Substitutions in a minibinder designed against a Citromicrobium protein

The target is the SMc04008-like domain-containing protein from Citromicrobium, possibly a single domain of it.

Target sequence: MSQSQDPLDQLDDAVAAAAFRRLVRHLRHRHDAQNIDLMGLAGFCRNCLADWIRDAGYEGDKAQARELIHGMSADEWKATRQTPATQEQIERMEASLRRNGPDLR

Starting binder sequence: ARRAFRRALRRYRNDRELQSIFNALNLLGDMSDDEQDRISRRLVRLARRAARRAAGSNRRARRRIFRAFLRYQRAALQGDEDELDD

All structures and changes in binding described here are predictions, not measurements.

The first mutant of the binder combines Ala24Ser and Arg38Gly. Ala24 grazes target Met39, Met93 and Leu97, while Arg38 hydrogen-bonds to target Gln87 and the Ala85 backbone and rests on Ile90. With both introduced, predicted affinity falls far below that of the starting design, which remains the reference, the best design so far. No reliable complex emerges. Glycine removes the side chain and tends to destabilize helices, a plausible cause, though serine may contribute.

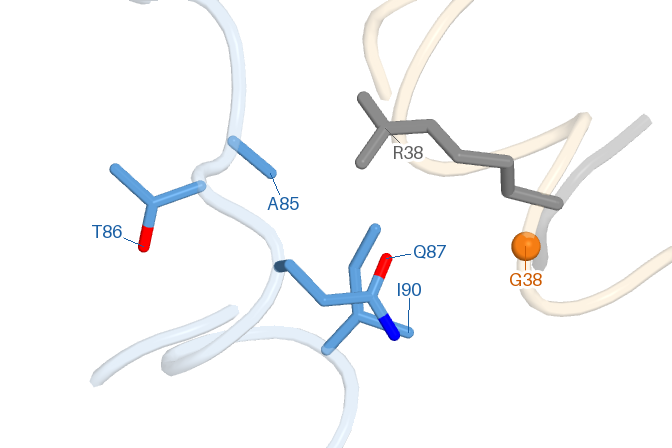
Arg38Gly near target Ala85, Gln87 and Ile90, with the old side chain gray, the new one orange and target residues blue. Dashes in these pictures mark polar contacts in a single prediction; the description keeps to bonds found in a majority of the models.

Leu27Tyr replaces a leucine lying against target Asn35, and Leu84Phe one with no steady target contact. The pair likely disfavors complex formation strongly. The binder cannot be placed with confidence, and tyrosine may be too bulky for position 27.

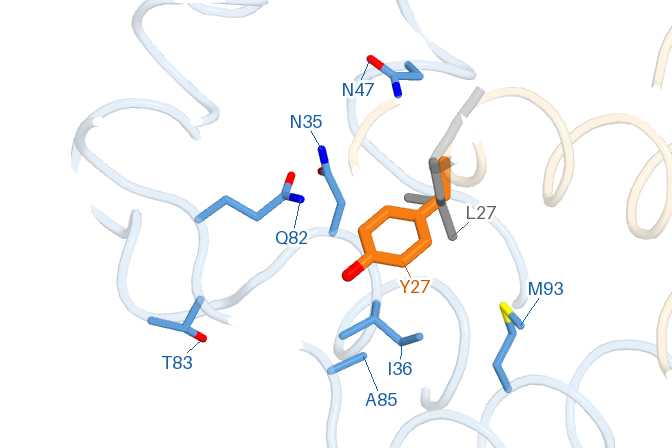
Leu27Tyr near target Asn35, Ile36 and Met93.

Gln36Met and Ser40Tyr alter helix 3 residues that make no lasting contact with the target. Predicted affinity stands far below that of the reference. No dependable binding mode is found, which the original contacts do not explain.

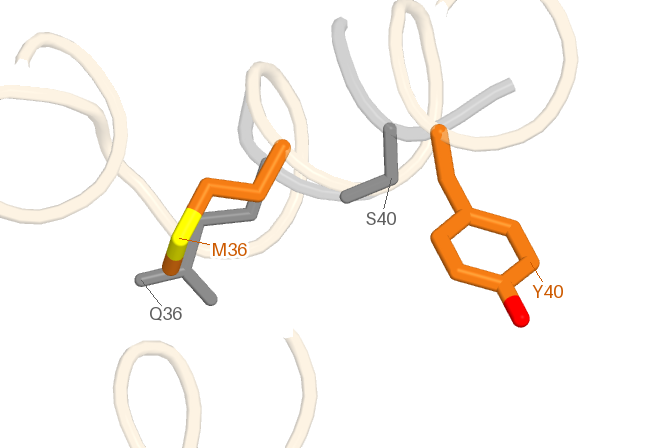
Gln36Met and Ser40Tyr, with no target residue close enough to be drawn.

Leu46Tyr changes a helix 3 residue packed against target Glu94, Leu97 and Arg98, and comes with Leu84Lys, away from the contacts. With these introduced, computed affinity drops sharply. Tyr46 keeps the same partners and adds a hydrogen bond to target Arg98, while binder Arg6 gains salt bridges to target Asp51 and Asp55. These gains leave the loss unexplained, although Lys84 could disturb the binder's own packing.

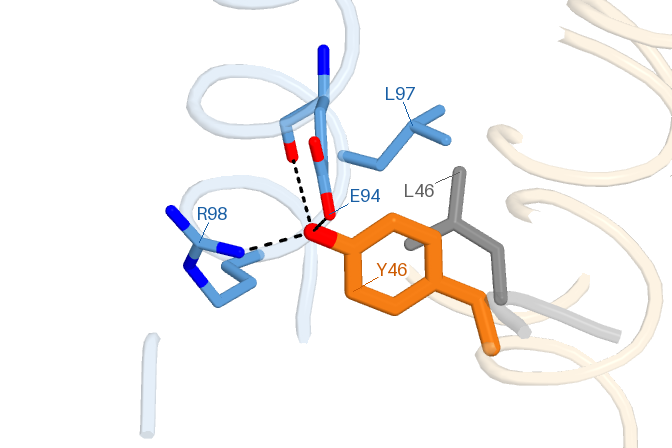
Leu46Tyr beside target Glu94, Leu97 and Arg98.

Glu81Phe replaces the salt-bridge partner of target Arg66, and Asp86Gln changes the terminal residue, which has no steady contact. Together they likely disfavor complex formation. Phe81 only brushes target Arg66, and binder Asp85 now sits near the like-charged target Asp61. Poorer charge pairing may outweigh a new hydrogen bond from binder Tyr72 to target Lys62.

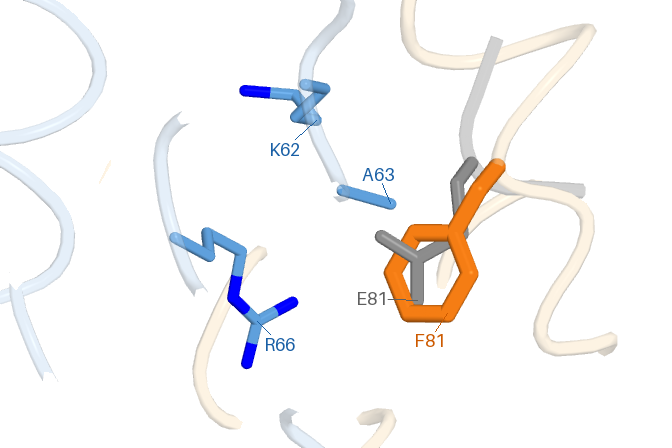
Glu81Phe near target Lys62, Ala63 and Arg66.

The next mutant carries Arg2His and Glu17Asp. Arg2 lies near the like-charged target Arg54, and Glu17 rests against target Asn100 and Gly101. Modelled affinity ends up well below that of the reference, and the binder's position becomes uncertain. Aspartate is shorter and a poorer helix former than glutamate, which may offset any relief of repulsion.

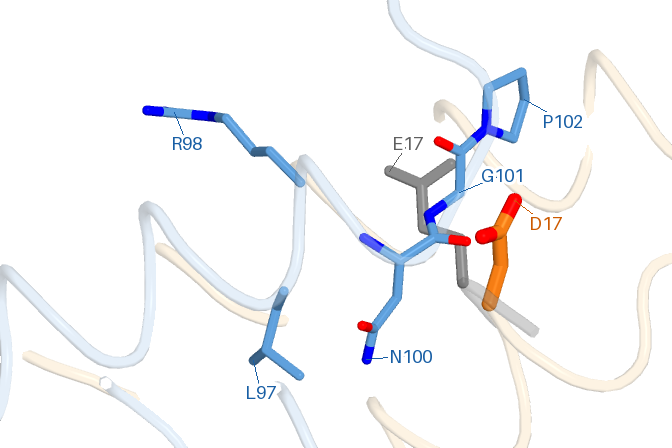
Glu17Asp near target Asn100, Gly101 and Pro102.

Asn23Phe replaces a helix 2 residue lying on target Cys48, and Asp82Arg one that grazes target Asp61. With this pair, predicted affinity falls steeply. No reliable complex is obtained, possibly because a large nonpolar ring fits poorly where a compact amide sat.

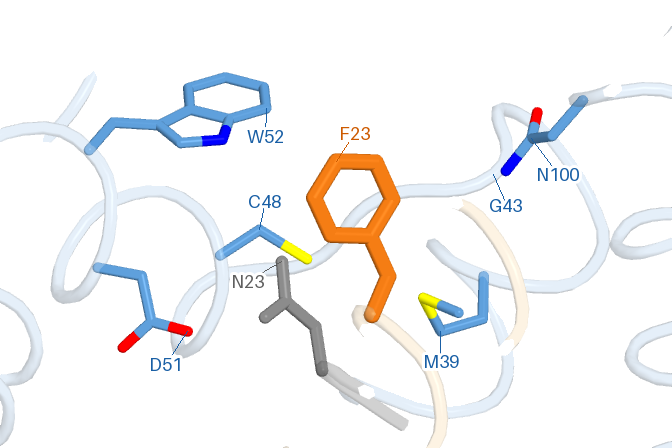
Asn23Phe near target Met39, Cys48 and Asp51.

Glu17Asp, at the contact with target Asn100 and Gly101, is next paired with Ile39Trp, where isoleucine meets target Ile90. The combination likely hinders complex formation severely, and the binder finds no convincing position. Tryptophan may crowd a close aliphatic contact, but the aspartate could equally be responsible.

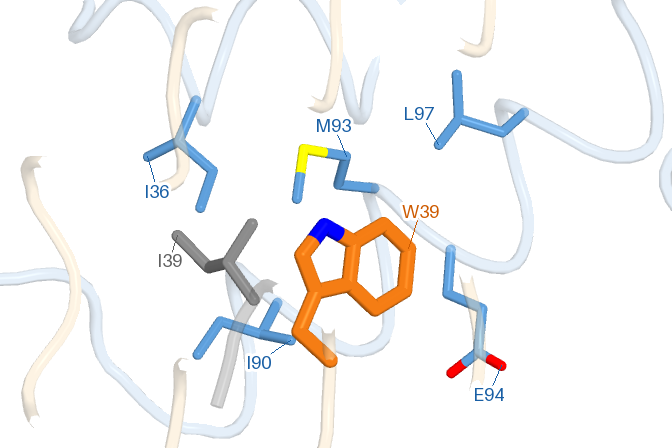
Ile39Trp near target Ile90, Met93 and Leu97.

Arg45Ala and Leu46Val shorten neighboring residues. Arg45 forms a salt bridge with target Glu94, and Leu46 touches target Glu94, Leu97 and Arg98. Computed affinity lies far below that of the reference. Ala45 no longer holds the target, and Val46 loses target Arg98, so reduced charge pairing and packing probably both contribute.

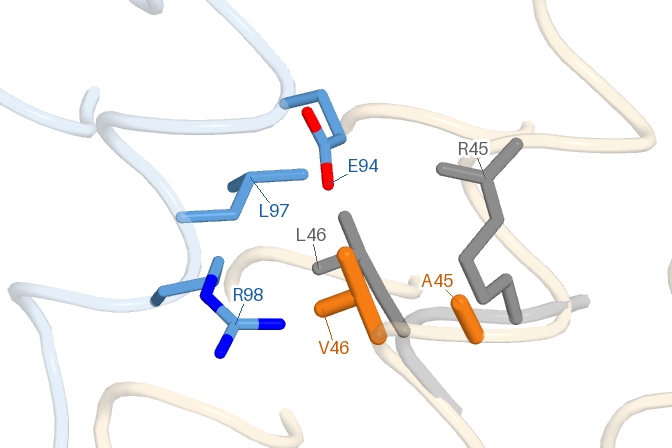
Leu46Val and Arg45Ala beside target Glu94, Leu97 and Arg98.

Met31Gln changes a loop residue that only skims target Lys78, Gln82 and Ala85, while Asp86Asn neutralizes the noncontacting terminal side chain. With these introduced, predicted affinity rises, and the mutant becomes the reference. Gln31 hydrogen-bonds to the target Ala85 backbone, and binder Asn23 and Asp85 gain hydrogen bonds to the backbones of target Asn47 and Lys62, respectively. A polar side chain plausibly suits the backbone of this target loop, though neither substitution is tested alone.

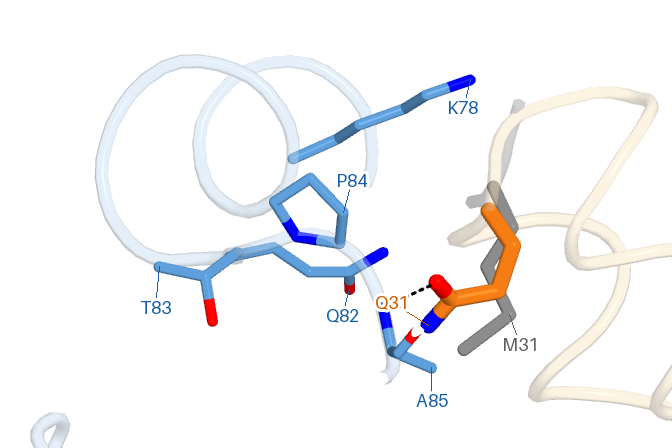
Met31Gln near target Gln82, Thr83 and Ala85.

Arg16Tyr replaces a residue resting on target Asn100, and Arg49Tyr one that lies against target Arg98 despite their like charges. These substitutions likely weaken the complex greatly. The binder shifts, Tyr16 meets target Trp52, and Tyr49 loses steady contact. Binder Asn23 gives up its hydrogen bond to target Asn47, and Asn26 its hold on target Asn47 and Lys62. The new contacts apparently do not compensate.

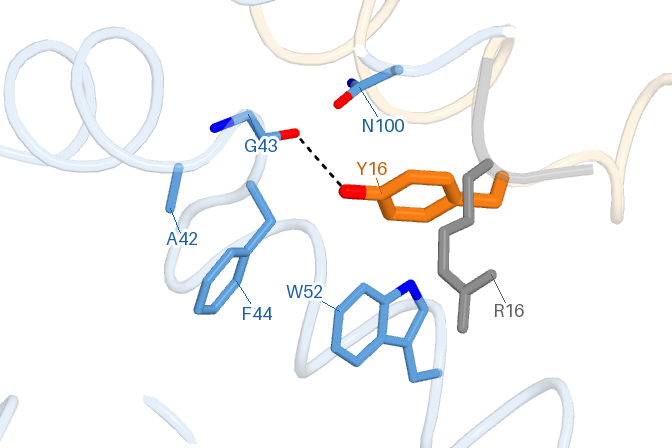
Arg16Tyr near target Trp52 and Asn100, with the old binder laid onto the new pose.

Asn23Ile and Arg53Leu introduce aliphatic side chains. In the reference, Asn23 touches target Met39, Asn47 and Cys48 and hydrogen-bonds to Asp51 and the Asn47 backbone; Arg53 rests on target Pro102. Predicted affinity stands far lower, with no trustworthy placement. Like phenylalanine, isoleucine cannot supply the side-chain hydrogen bonds of Asn23, a possible reason for the loss.

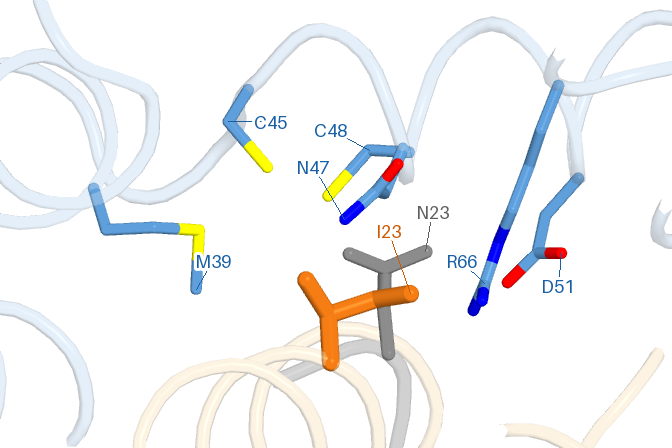
Asn23Ile near target Asn47, Cys48 and Asp51.

Arg16Gln alters the contact with target Asn100, and Gln31Arg replaces the hydrogen-bond partner of the target Ala85 backbone. With both in place, computed affinity increases, and this mutant becomes the reference, retaining Asn86. Gln16 stays on target Asn100, while Arg31 lies along target Gln82 and hydrogen-bonds to the Thr83 backbone. Binder Asp30 gains contact with target Lys78, and Glu81 regains its salt bridge to target Arg66. Arginine's reach may seat the loop better, although Gln16 could share the credit.

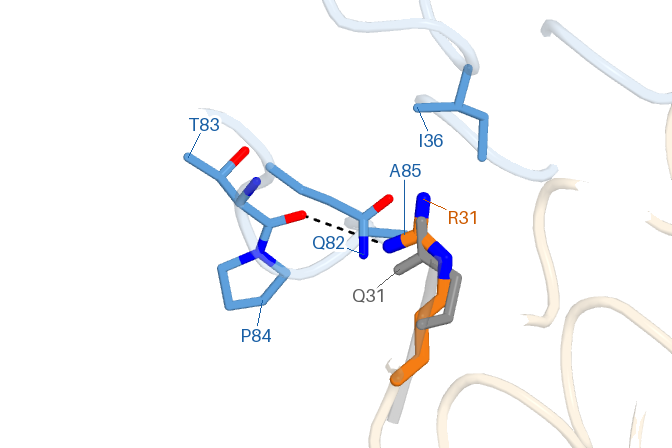
Gln31Arg near target Gln82, Thr83 and Ala85.

Asn26Tyr and Leu27Trp enlarge adjacent helix 2 residues. Asn26 touches target Asn47 and hydrogen-bonds to Lys62, and Leu27 meets target Asn35 and Ile36. The pair likely disfavors complex formation markedly. Tyr26 contacts target Asn47 and Arg66 but loses the hydrogen bond, and Trp27 touches target Ile36, Met39 and Ala85. Binder Leu43 leaves target Met93 and the Glu81 salt bridge breaks, suggesting that the rings wedge the surfaces apart.

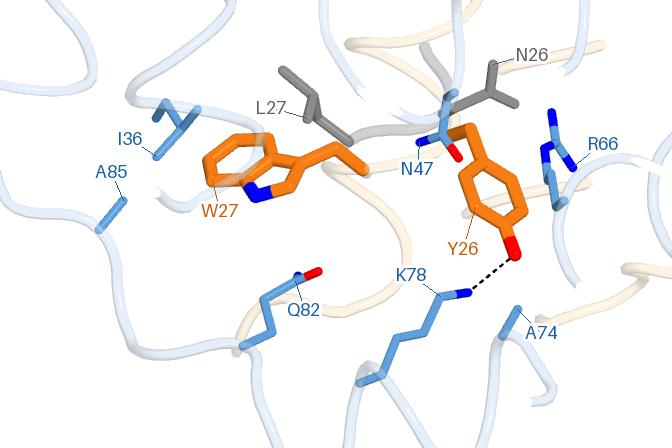
Leu27Trp and Asn26Tyr near target Ile36, Asn47, Arg66 and Ala85.

Leu43Trp changes the residue packed against target Met93, and Arg49Lys the one alongside target Arg98. Modelled affinity is far below that of the reference, and the arrangement of the complex is uncertain. Tryptophan may overfill the space beside the methionine, though lysine may also carry a cost.

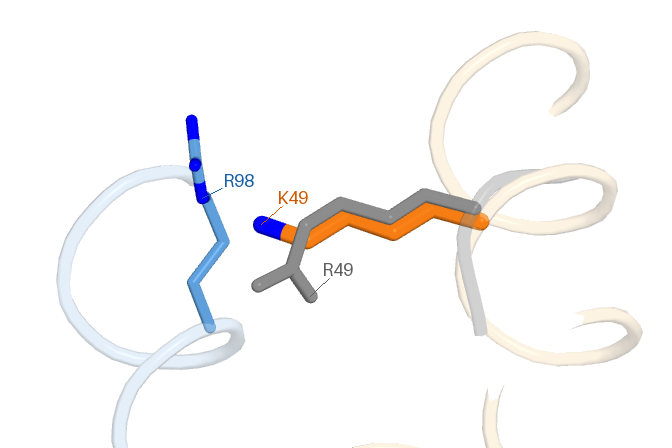
Arg49Lys beside target Arg98, with the mutant laid onto the earlier design's pose.

Glu17Asp and Arg49Lys are then combined, both preserving charge. Glu17 now only grazes target Leu97, Arg98, Asn100 and Gly101, while Arg49 rests on target Arg98. With these introduced, predicted affinity declines sharply. Asp17 touches target Gly101, but Lys49 makes no steady contact, and the hydrogen bonds from binder Asn23 and Arg31 to the target backbone disappear. Length and shape seem to matter here as well as charge.

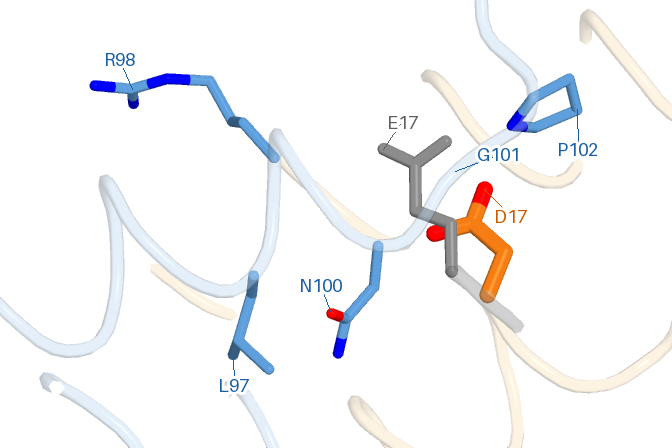
Glu17Asp near target Leu97, Arg98, Asn100 and Gly101.

Leu27Trp, at the contact with target Asn35 and Ile36, is paired with Glu35Leu. Binder Glu35 lies on target Pro84 and hydrogen-bonds to the Ala85 backbone. The changes likely impair complex formation severely, and no reliable placement results. Leucine cannot accept that hydrogen bond, and a ring at position 27 again accompanies a loss.

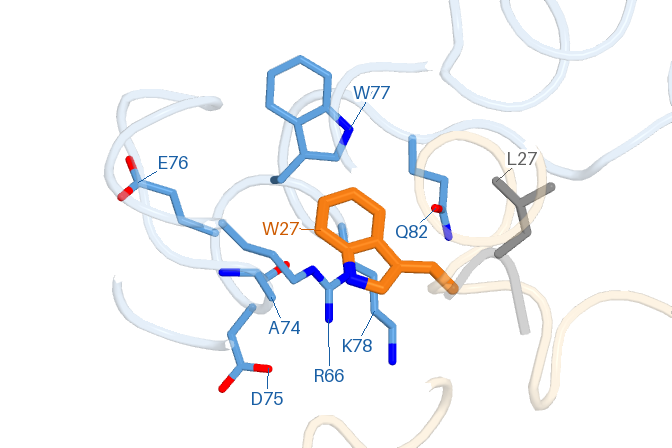
Leu27Trp near target Arg66, Trp77 and Lys78, with the mutant laid onto the earlier design's pose.

Ser20Arg replaces a hydrogen-bond partner of target Asn100, and Glu35Met the residue engaging target Pro84 and Ala85. Predicted affinity stands far below that of the reference, with no dependable binding mode. Arginine may be too long for the serine's site, and methionine, like leucine, lacks the carboxylate that can pair with the backbone.

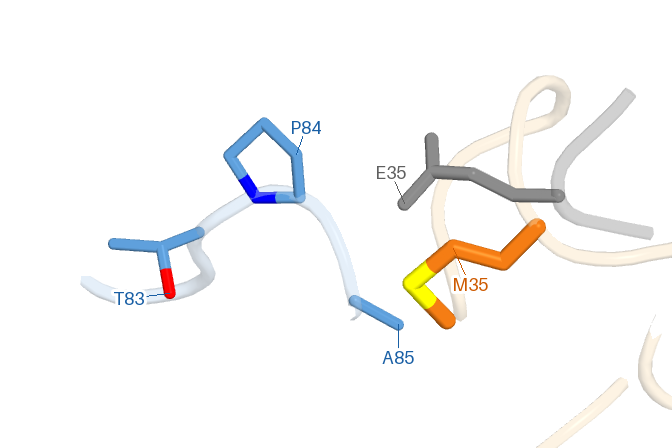
Glu35Met near target Thr83, Pro84 and Ala85, with the mutant laid onto the earlier design's pose.

The best design overall carries Arg16Gln, Met31Arg (by way of glutamine) and Asp86Asn. It is predicted to bind better than the starting design, and its interface is modelled with confidence.

Final binder sequence: ARRAFRRALRRYRNDQELQSIFNALNLLGDRSDDEQDRISRRLVRLARRAARRAAGSNRRARRRIFRAFLRYQRAALQGDEDELDN

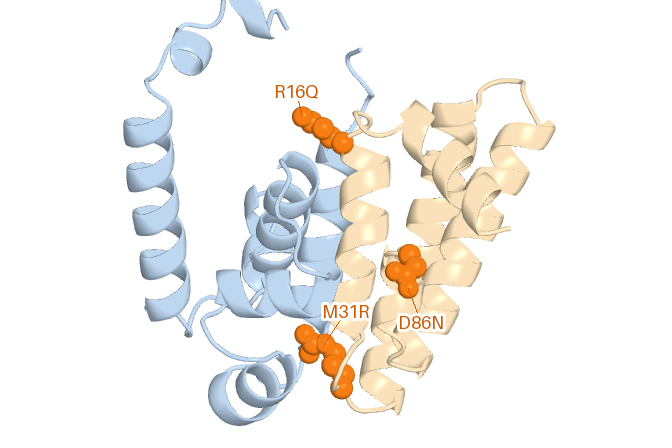
The whole final complex, with the target pale blue, the binder pale orange and side chains that differ from the start as orange spheres.

Because substitutions come in pairs, preferences at single positions remain inferences. On binder helix 2, the predictions favor compact polar residues: Ser20 toward target Asn100, Asn23 toward target Asn47 and Asp51, and Asn26 toward target Lys62. Glutamine is compatible with position 16. Medium aliphatic side chains suit the packing sites, with Leu27 on target Asn35 and Ile36, and Ile39, Leu43 and Leu46 along target Ile90, Met93 and Leu97.

The predictions also favor a long polar residue at binder position 31, with arginine in the best design, and glutamate at 35, both bonding to the target backbone between Thr83 and Ala85. Binder Arg38 engages target Gln87, Arg42 and Arg45 complement the acidic target patch of Glu91 and Glu94, and Glu81 pairs with target Arg66. They argue against aromatic rings at these interface positions, nonpolar replacements for hydrogen-bonding or salt-bridging residues, and even the conservative Glu17Asp and Arg49Lys.